# Mutations in an antibody Fv modelled against an ArnR1-like winged helix domain

The starting design was an antibody Fv modelled against an ArnR1-like winged helix-turn-helix domain-containing protein from unclassified Theionarchaea. The target sequence may represent a single domain of that protein.

Target sequence: MAQKRRLRILAGRVATREILETIVESERAQYKDFIGYASISSINLRLREMETCGLIEHHMSREEKREEWYTPTEAGIQFSKQLKQIDELDERISQE

Starting design: VH: QVQLQQSGPELVKPGASVKMSCKASGYDFTIKYIGWVKQRTGQGLEWIGEIIFKNGDTYYNEKFKDKATLTADKSSNTAYMQLSSLTSEDSAVYFCARWRAIEGEAFVYWGQGTTVTVSS VL: DIELTQSPASLSASVGETVTITCRASGNINGYLAWYQQKQGKSPQLLVYKASNLMDGVPSRFSGSGSGTQYSLKINSLQPEDFGSYYCQHAYGLYATTFGGGTKLEIK

The two are predicted to dock like this:
């Protein structure tokens, strides 16, 4: 593969944590739930990157309602837990 | 492991209302969603609607929007369903259930059911 | 909205037989179909999700298949504990779900 450390790189990108956590906690998130985490272009790129990495799934409804939503995968749930563990460690280090 | 515990059976008169409960407990003890399903004796399953605990949003099967009212209490991890203007057609077992996205929104966890009997 | 037509409505079979239950959707549901077993007096139990994925603990004699509008649940080598009712379900789309009419499986 062209990038063997995709998750490590993605973990450092803007809005990754916030978007993924929102999707995992809601289990069904809409694009509007991500507004404000970053610029529109960054949010769109993160969503594409997370889908490509297999962390989320992108869904669209039938034509009568053009609704979109995002659901987590098992990998996405696990990655979100690991990101939280990193944040907890950072918090402990900063208090020393 | 999630458990959904429903309130006990109800015997009610036509025209009355009834309110039943569904309490979640287990690993992720904060309920995110509860769906409700009706089953009349010897008949199939009908989806009534669902409630989202975070914001109280409700979504109803059009058939039930004037019959059922869904509410939730986040502090007790409990969802409620009220059925109004009861008739004999409302006599059924009512299940609460929770879906997960991993299973394509299929209902993974089910309560034991609350039997409602509307006596004439 | 999507309607599910489940057939047959009832089915009698002997222990050891293989049976197939079908569920037809009125439109393409992209494999978002679940199968449930319900024993009399009990809650439904999820058997199969996303058309072909077995839940943990479900015996391998159960299998789901299908795509588009046509889906099936197959039970190989029926056991006495397999009798009961079976339901298909579609839930793809925001907060909409539909159950099939059910199939009552009786053991001869």

Residues are numbered sequentially along each chain, not by an antibody numbering scheme. All structures and all shifts in binding described here came from computation, not from experiment.

The heavy chain sat over the target loop carrying Glu27 and Arg28. Heavy-chain Arg98 formed a salt bridge with target Glu27, while heavy-chain Glu50 and Glu105 paired with target Arg28 and heavy-chain Trp99 lay against it. Heavy-chain Ala101 and Ile102 extended the interface toward target Thr71, Pro72 and the following helix. Light-chain Tyr92 rested on target His59 and Trp69, and light-chain Leu94 on target Arg28 and Glu67. Each later design added a mutation to the best design so far, called the baseline, and was compared with it.

## Light-chain Y92G

Replacing light-chain Tyr92 in CDR-L3 with glycine gave a design predicted to bind more tightly. The tyrosine had leaned on target His59 and Trp69, which glycine only grazed. Elsewhere, light-chain Tyr32 gained a hydrogen bond to target Glu57, and heavy-chain Lys32 traded packing against target Glu25 for a salt bridge with Glu27. Light-chain Asn28 lost its backbone hydrogen bond to target Arg62. Removing the ring may have let the surrounding loops settle more comfortably, and this design became the baseline.

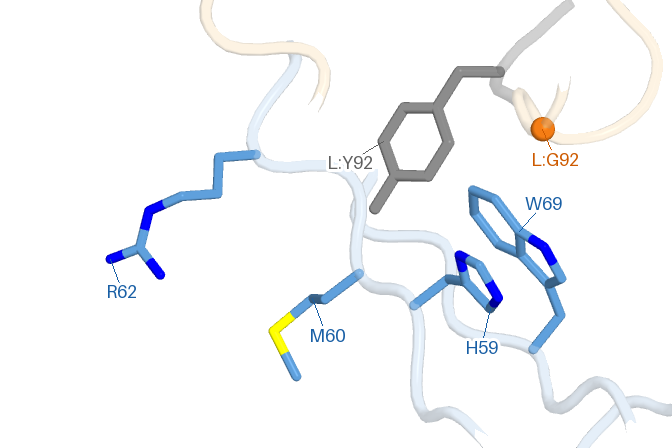
Light-chain Y92G beside target His59, Met60, Arg62 and Trp69, with the old side chain in gray, the new residue in orange and the target residues in blue. Each close-up shows one of several predicted models, with close polar atoms joined by dashes; only those that persist from model to model count as bonds in the text.

## Light-chain A96P

With proline in place of light-chain Ala96 in CDR-L3, the Fv was predicted to bind much more weakly. The alanine had made no lasting contact with the target, and the mutant could not be placed reliably. Proline restricts the backbone and removes an amide hydrogen, so it may have disturbed the shape of the loop. The baseline kept alanine.

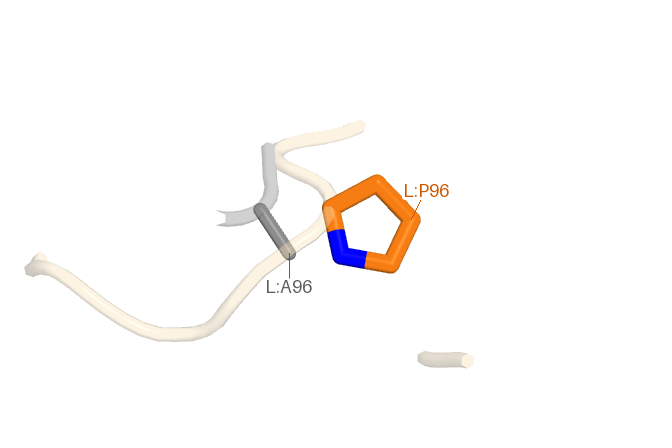
Light-chain A96P laid onto the earlier design's pose, with no target residue near enough to draw.

## Heavy-chain E103F

The heavy-chain E103F design, mutated in CDR-H3, was predicted to bind more tightly. Neither glutamate nor phenylalanine touched the target consistently, but their neighbours' contacts changed. Heavy-chain Arg100 gained packing and a salt bridge with target Glu27, and heavy-chain Glu105 came against target Thr71, while heavy-chain Ile102 left target Ile77. Removing a negative charge may have freed the arginine to engage the target. E103F was carried forward alongside Y92G.

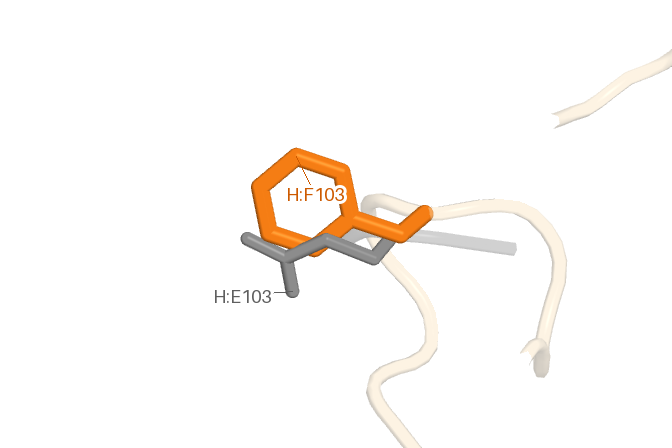
Heavy-chain E103F, with no target residue within drawing range.

## Heavy-chain E105D

Shortening heavy-chain Glu105 in CDR-H3 to aspartate made predicted binding far weaker. The glutamate had formed a salt bridge with target Arg28, hydrogen-bonded to Trp69 and rested against Thr71. No dependable pose emerged for the mutant. Aspartate has the same charge but one methylene fewer, which suggests that reach mattered here. The mutation was dropped.

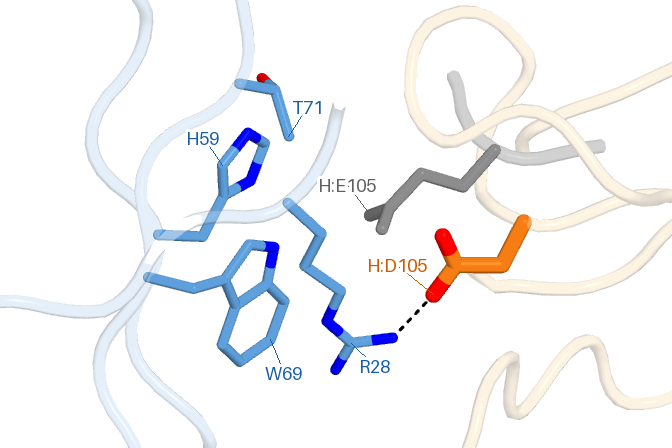
Heavy-chain E105D with target Arg28, His59, Trp69 and Thr71.

## Light-chain G92F

Phenylalanine at light-chain position 92 produced a design predicted to bind much more weakly than the glycine baseline. Glycine had brushed target Trp69, whereas the new ring found no stable partner, and heavy-chain Glu105 lost its contact with target Thr71. The ring seems to have added bulk without any compensating interaction, and glycine stayed.

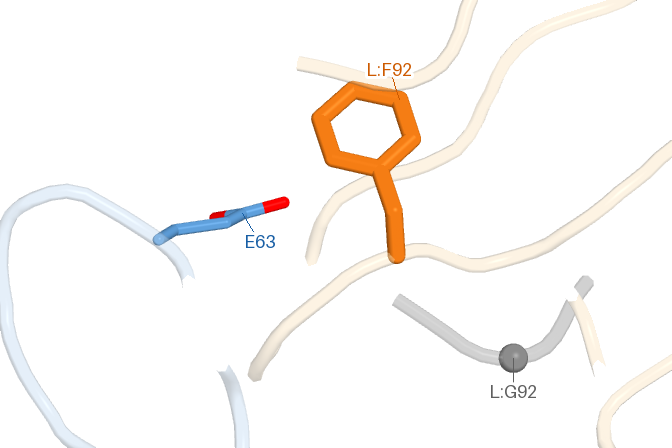
Light-chain G92F with target Glu63, shown with the old binder laid onto the new pose.

## Heavy-chain W99H

When heavy-chain Trp99 in CDR-H3 became histidine, the design was predicted to bind far more weakly. The tryptophan had covered target Glu27 and Arg28, and without it the Fv's position was uncertain. A broad indole can stack against arginine and shelter the aliphatic parts of charged side chains, which the smaller, more polar imidazole probably did less well. Tryptophan was retained.

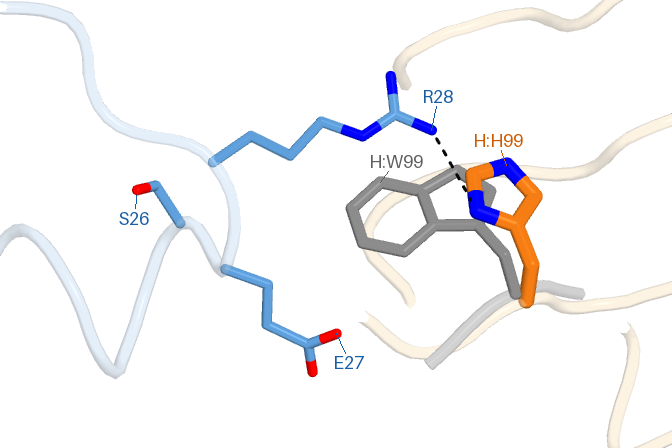
Heavy-chain W99H next to target Ser26, Glu27 and Arg28.

## Light-chain G92Y

Restoring the original tyrosine at light-chain position 92 weakened predicted binding. Where glycine had hardly reached target Trp69, tyrosine lay against both Trp69 and His59 and hydrogen-bonded to the latter. Heavy-chain Ile102 and light-chain Leu94 also gained contacts. However, light-chain Tyr32 lost its hold on target Glu57 and His59, and heavy-chain Glu105 came away from target Thr71.

Both aromatic residues thus fared worse than glycine. One reading is that a ring here hindered the fit of its neighbours, and that tyrosine recovered part of the cost through contacts that phenylalanine lacked. The baseline was unchanged.

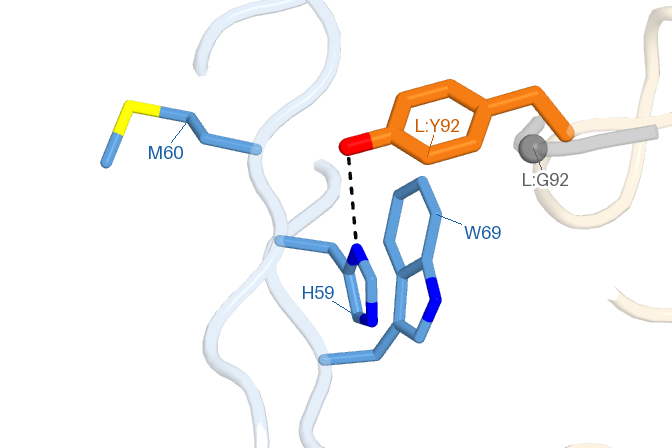
Light-chain G92Y alongside target His59, Met60 and Trp69.

## Light-chain L94Y

The CDR-L3 mutation L94Y left predicted binding about the same. Light-chain Leu94 had touched target Arg28, Glu67 and Trp69. Tyrosine preserved those contacts and added packing and a hydrogen bond with target Gln30, while heavy-chain Ile102 lost contact with target Glu74. The site apparently had room for a larger side chain but offered no net gain for it, so leucine remained.

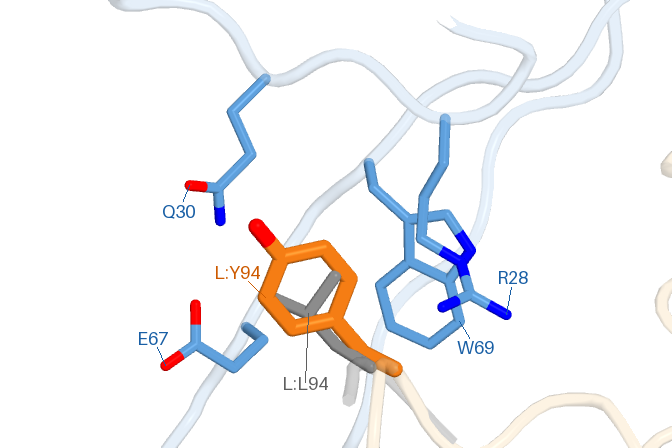
Light-chain L94Y among target Arg28, Gln30, Glu67 and Trp69.

## Heavy-chain A101H

Exchanging heavy-chain Ala101 in CDR-H3 for histidine gave a design predicted to bind much more weakly. The alanine had nestled among target Glu27, Thr71 and Pro72, with a backbone hydrogen bond to Glu27. The histidine design had no well-defined binding pose. An imidazole was probably too large for a space that suited a methyl group, and the mutation was set aside.

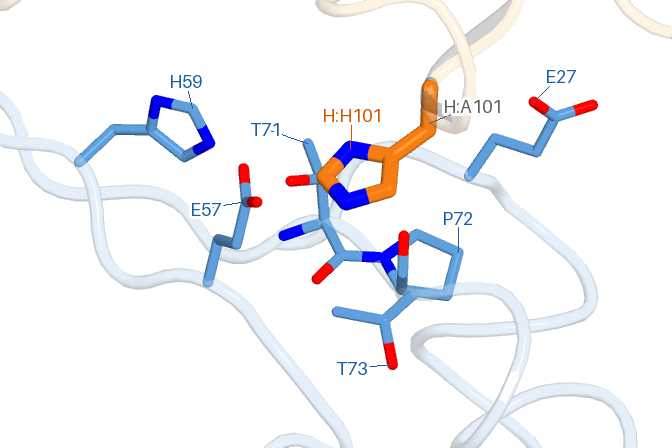
Heavy-chain A101H laid onto the earlier design's pose, with target Glu27, Glu57, His59, Thr71, Pro72 and Thr73.

## Light-chain N28D

With aspartate replacing light-chain Asn28 in CDR-L1, the Fv was predicted to bind about as tightly as the baseline. The asparagine had no persistent target contact in that baseline, while aspartate formed a salt bridge with target Arg62. Surface ion pairs often barely repay the cost of shedding water, which may explain the lack of benefit. Asparagine was kept.

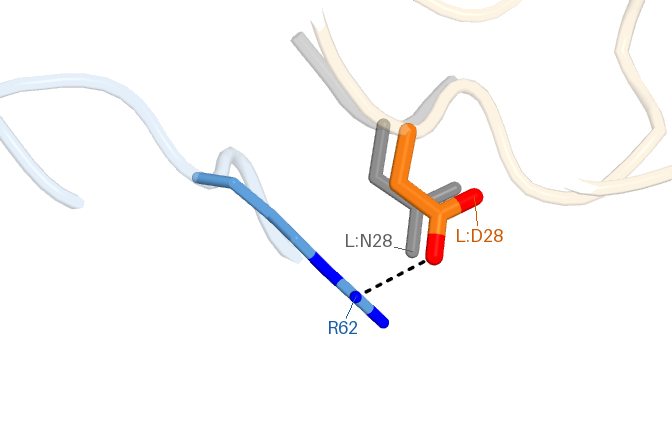
Light-chain N28D and target Arg62.

## Heavy-chain I102L

Changing heavy-chain Ile102 in CDR-H3 to leucine made little difference to predicted binding. Isoleucine had rested on target Glu74, and leucine spread across Thr73 and Ile77 as well. Wider coverage of this helix end seemed to add little, and the mutation was not adopted.

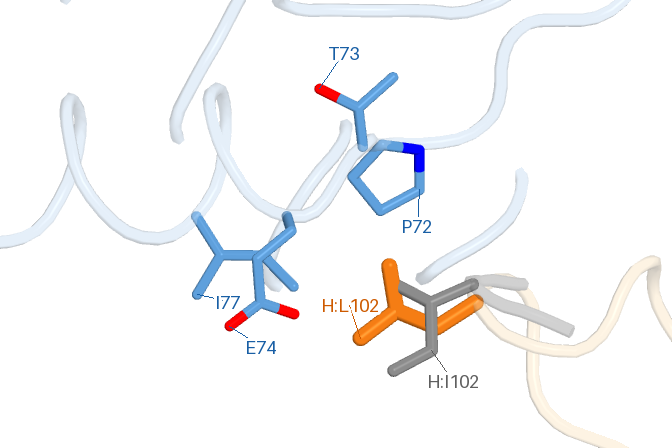
Heavy-chain I102L near target Pro72, Thr73, Glu74 and Ile77.

## Heavy-chain E105F

A design with phenylalanine in place of heavy-chain Glu105 was predicted to bind far more weakly. The ring lay against target Arg28 and Thr71 but could not reproduce the salt bridge to Arg28 or the hydrogen bond to Trp69. Heavy-chain Ile102 gained contact with target Thr73, but heavy-chain Ala101 left target Pro72, and light-chain Tyr32 lost its hydrogen bond to target Glu57. Together with E105D, this suggested that the position needed both a carboxylate and the length to deliver it. Glutamate stayed in the baseline.

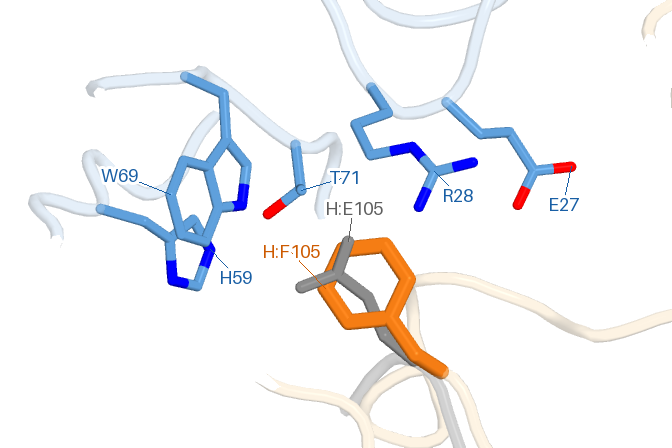
Heavy-chain E105F with target Glu27, Arg28, His59, Trp69 and Thr71.

## Light-chain Y32Q

After light-chain Tyr32 in CDR-L1 was mutated to glutamine, the Fv was predicted to bind more tightly. Tyrosine had hydrogen-bonded to target Glu57 and pressed against His59, whereas glutamine only skimmed them. Backbone hydrogen bonds appeared elsewhere, between light-chain Asn28 and target Arg62 and between light-chain Leu94 and target Glu67. As at light-chain position 92, taking a ring off this target strand may have let the light chain seat better overall. Y32Q joined Y92G and E103F in the baseline.

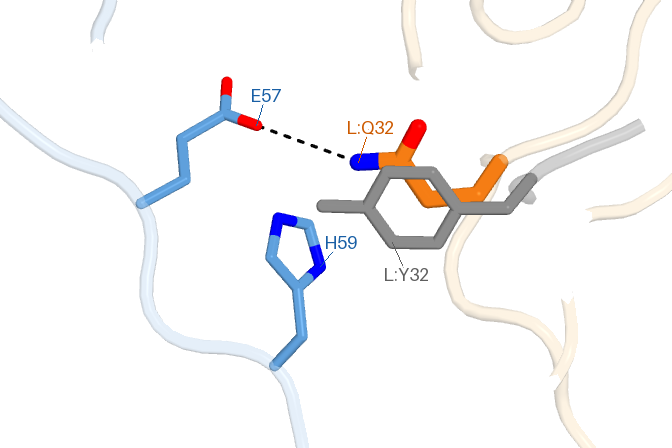
Light-chain Y32Q facing target Glu57 and His59.

## Light-chain A96P, revisited

Introduced into the updated baseline, light-chain A96P gave a design predicted to bind more weakly. Neither alanine nor proline held a contact with the target. Heavy-chain Lys32 gained packing against target Glu25, but backbone hydrogen bonds were lost between light-chain Asp1 and target Glu63 and between light-chain Leu94 and target Glu67. The penalty was smaller than before, yet again consistent with proline distorting CDR-L3. It was not carried forward.

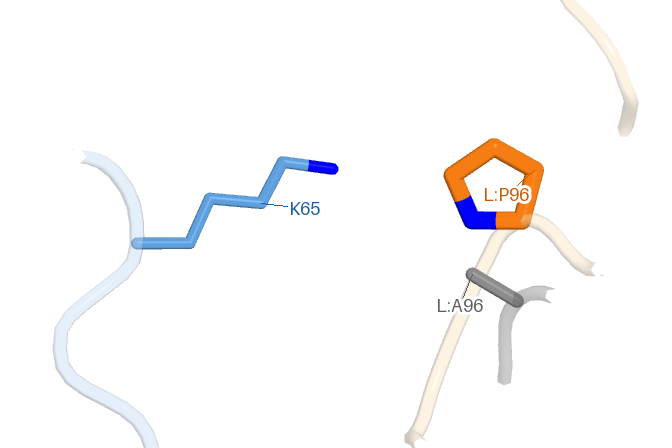
Light-chain A96P with target Lys65.

## Heavy-chain W99E

Substituting glutamate for heavy-chain Trp99 sharply weakened predicted binding. The indole that had lain across target Glu27 and Arg28 was gone, and no trustworthy pose was found. Although glutamate could in principle pair with target Arg28, it might also be repelled by Glu27. Since histidine had also fared poorly, loss of the large aromatic surface was the simplest shared explanation. The baseline stood.

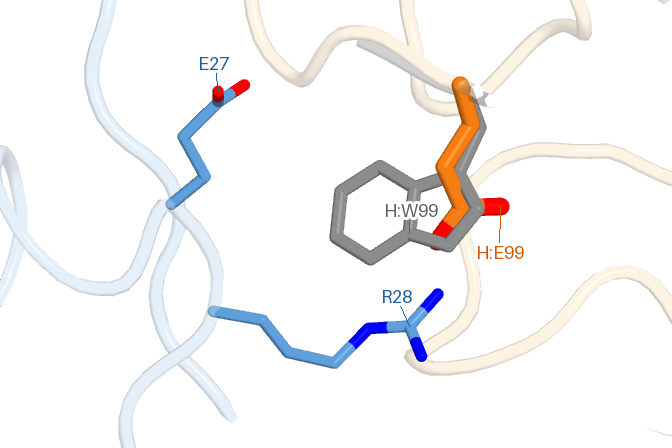
Heavy-chain W99E laid onto the earlier design's pose, beside target Glu27 and Arg28.

## Heavy-chain I102V

Trimming heavy-chain Ile102 to valine left predicted binding essentially unchanged. Valine kept the contact with target Glu74 and added Thr73, while light-chain Asp1 and Asn28 lost their backbone hydrogen bonds to target Glu63 and Arg62, respectively. Along with I102L, this pointed to a position tolerant of different aliphatic shapes. Isoleucine was retained.

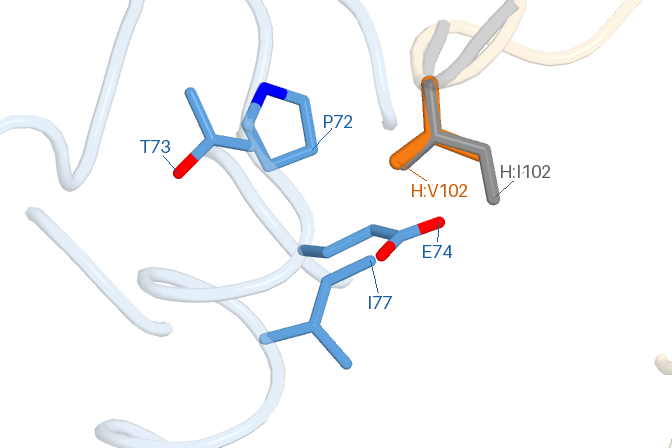
Heavy-chain I102V next to target Pro72, Thr73, Glu74 and Ile77.

## Light-chain A91Y

The light-chain A91Y design, mutated in CDR-L3, was predicted to bind more weakly. Alanine had made glancing contact with target Trp69, while tyrosine formed no consistent contact of its own. Heavy-chain Tyr33 gained packing against target Glu27, so the contacts did not readily explain the decline. Crowding within the loop was one possibility, and the mutation was discarded.

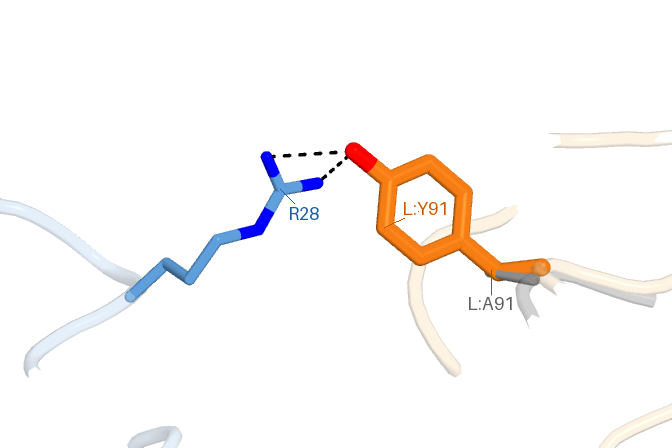
Light-chain A91Y with target Arg28.

## The design combining Y92G, E103F and Y32Q

The best design overall carried light-chain Y92G and Y32Q and heavy-chain E103F. It was predicted to bind much more tightly than the starting design, although its interface was modelled with only moderate confidence.

Final design: VH: QVQLQQSGPELVKPGASVKMSCKASGYDFTIKYIGWVKQRTGQGLEWIGEIIFKNGDTYYNEKFKDKATLTADKSSNTAYMQLSSLTSEDSAVYFCARWRAIFGEAFVYWGQGTTVTVSS VL: DIELTQSPASLSASVGETVTITCRASGNINGQLAWYQQKQGKSPQLLVYKASNLMDGVPSRFSGSGSGTQYSLKINSLQPEDFGSYYCQHAGGLYATTFGGGTKLEIK

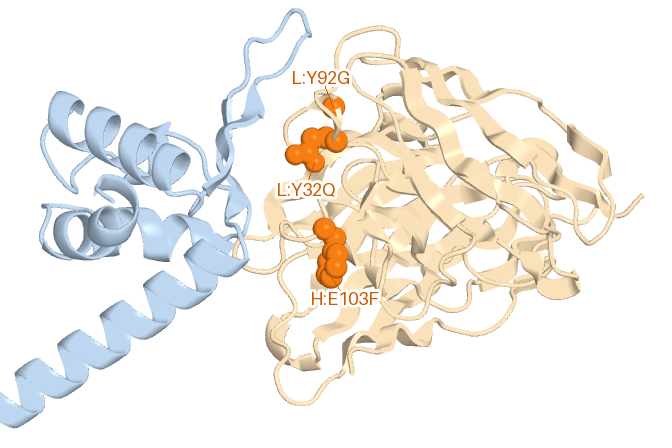
The whole final complex, with the target in pale blue, the binder in pale orange and the side chains that differ from the start as orange spheres.

## What the predictions favored

The predictions favored an interface built around target Glu27 and Arg28. In the final model, heavy-chain Arg98 and Arg100 paired with the glutamate, and heavy-chain Glu50 and Glu105 with the arginine. The most demanding heavy-chain positions tested were 99, which favored the broad ring of tryptophan, 101, which favored a small alanine, and 105, which appeared to need both the charge and the reach of glutamate. At heavy-chain position 103, phenylalanine was preferred to glutamate, apparently through its neighbours.

On the light chain, the predictions favored less bulk opposite target Glu57, His59 and Trp69, with glutamine at position 32, alanine at 91 and glycine at 92. Support came instead from a salt bridge between light-chain Lys50 and target Glu57 and from backbone hydrogen bonds with target Arg62, Glu63 and Glu67. Light-chain position 94 accepted leucine or tyrosine, and heavy-chain position 102 accepted isoleucine, leucine or valine. Extra contacts at those two sites, like the added salt bridge at light-chain position 28, brought no predicted gain.

By these predictions, the changes to avoid were replacing heavy-chain Trp99 or Glu105, enlarging heavy-chain Ala101, placing aromatic rings at light-chain positions 32, 91 or 92, and putting proline at light-chain position 96.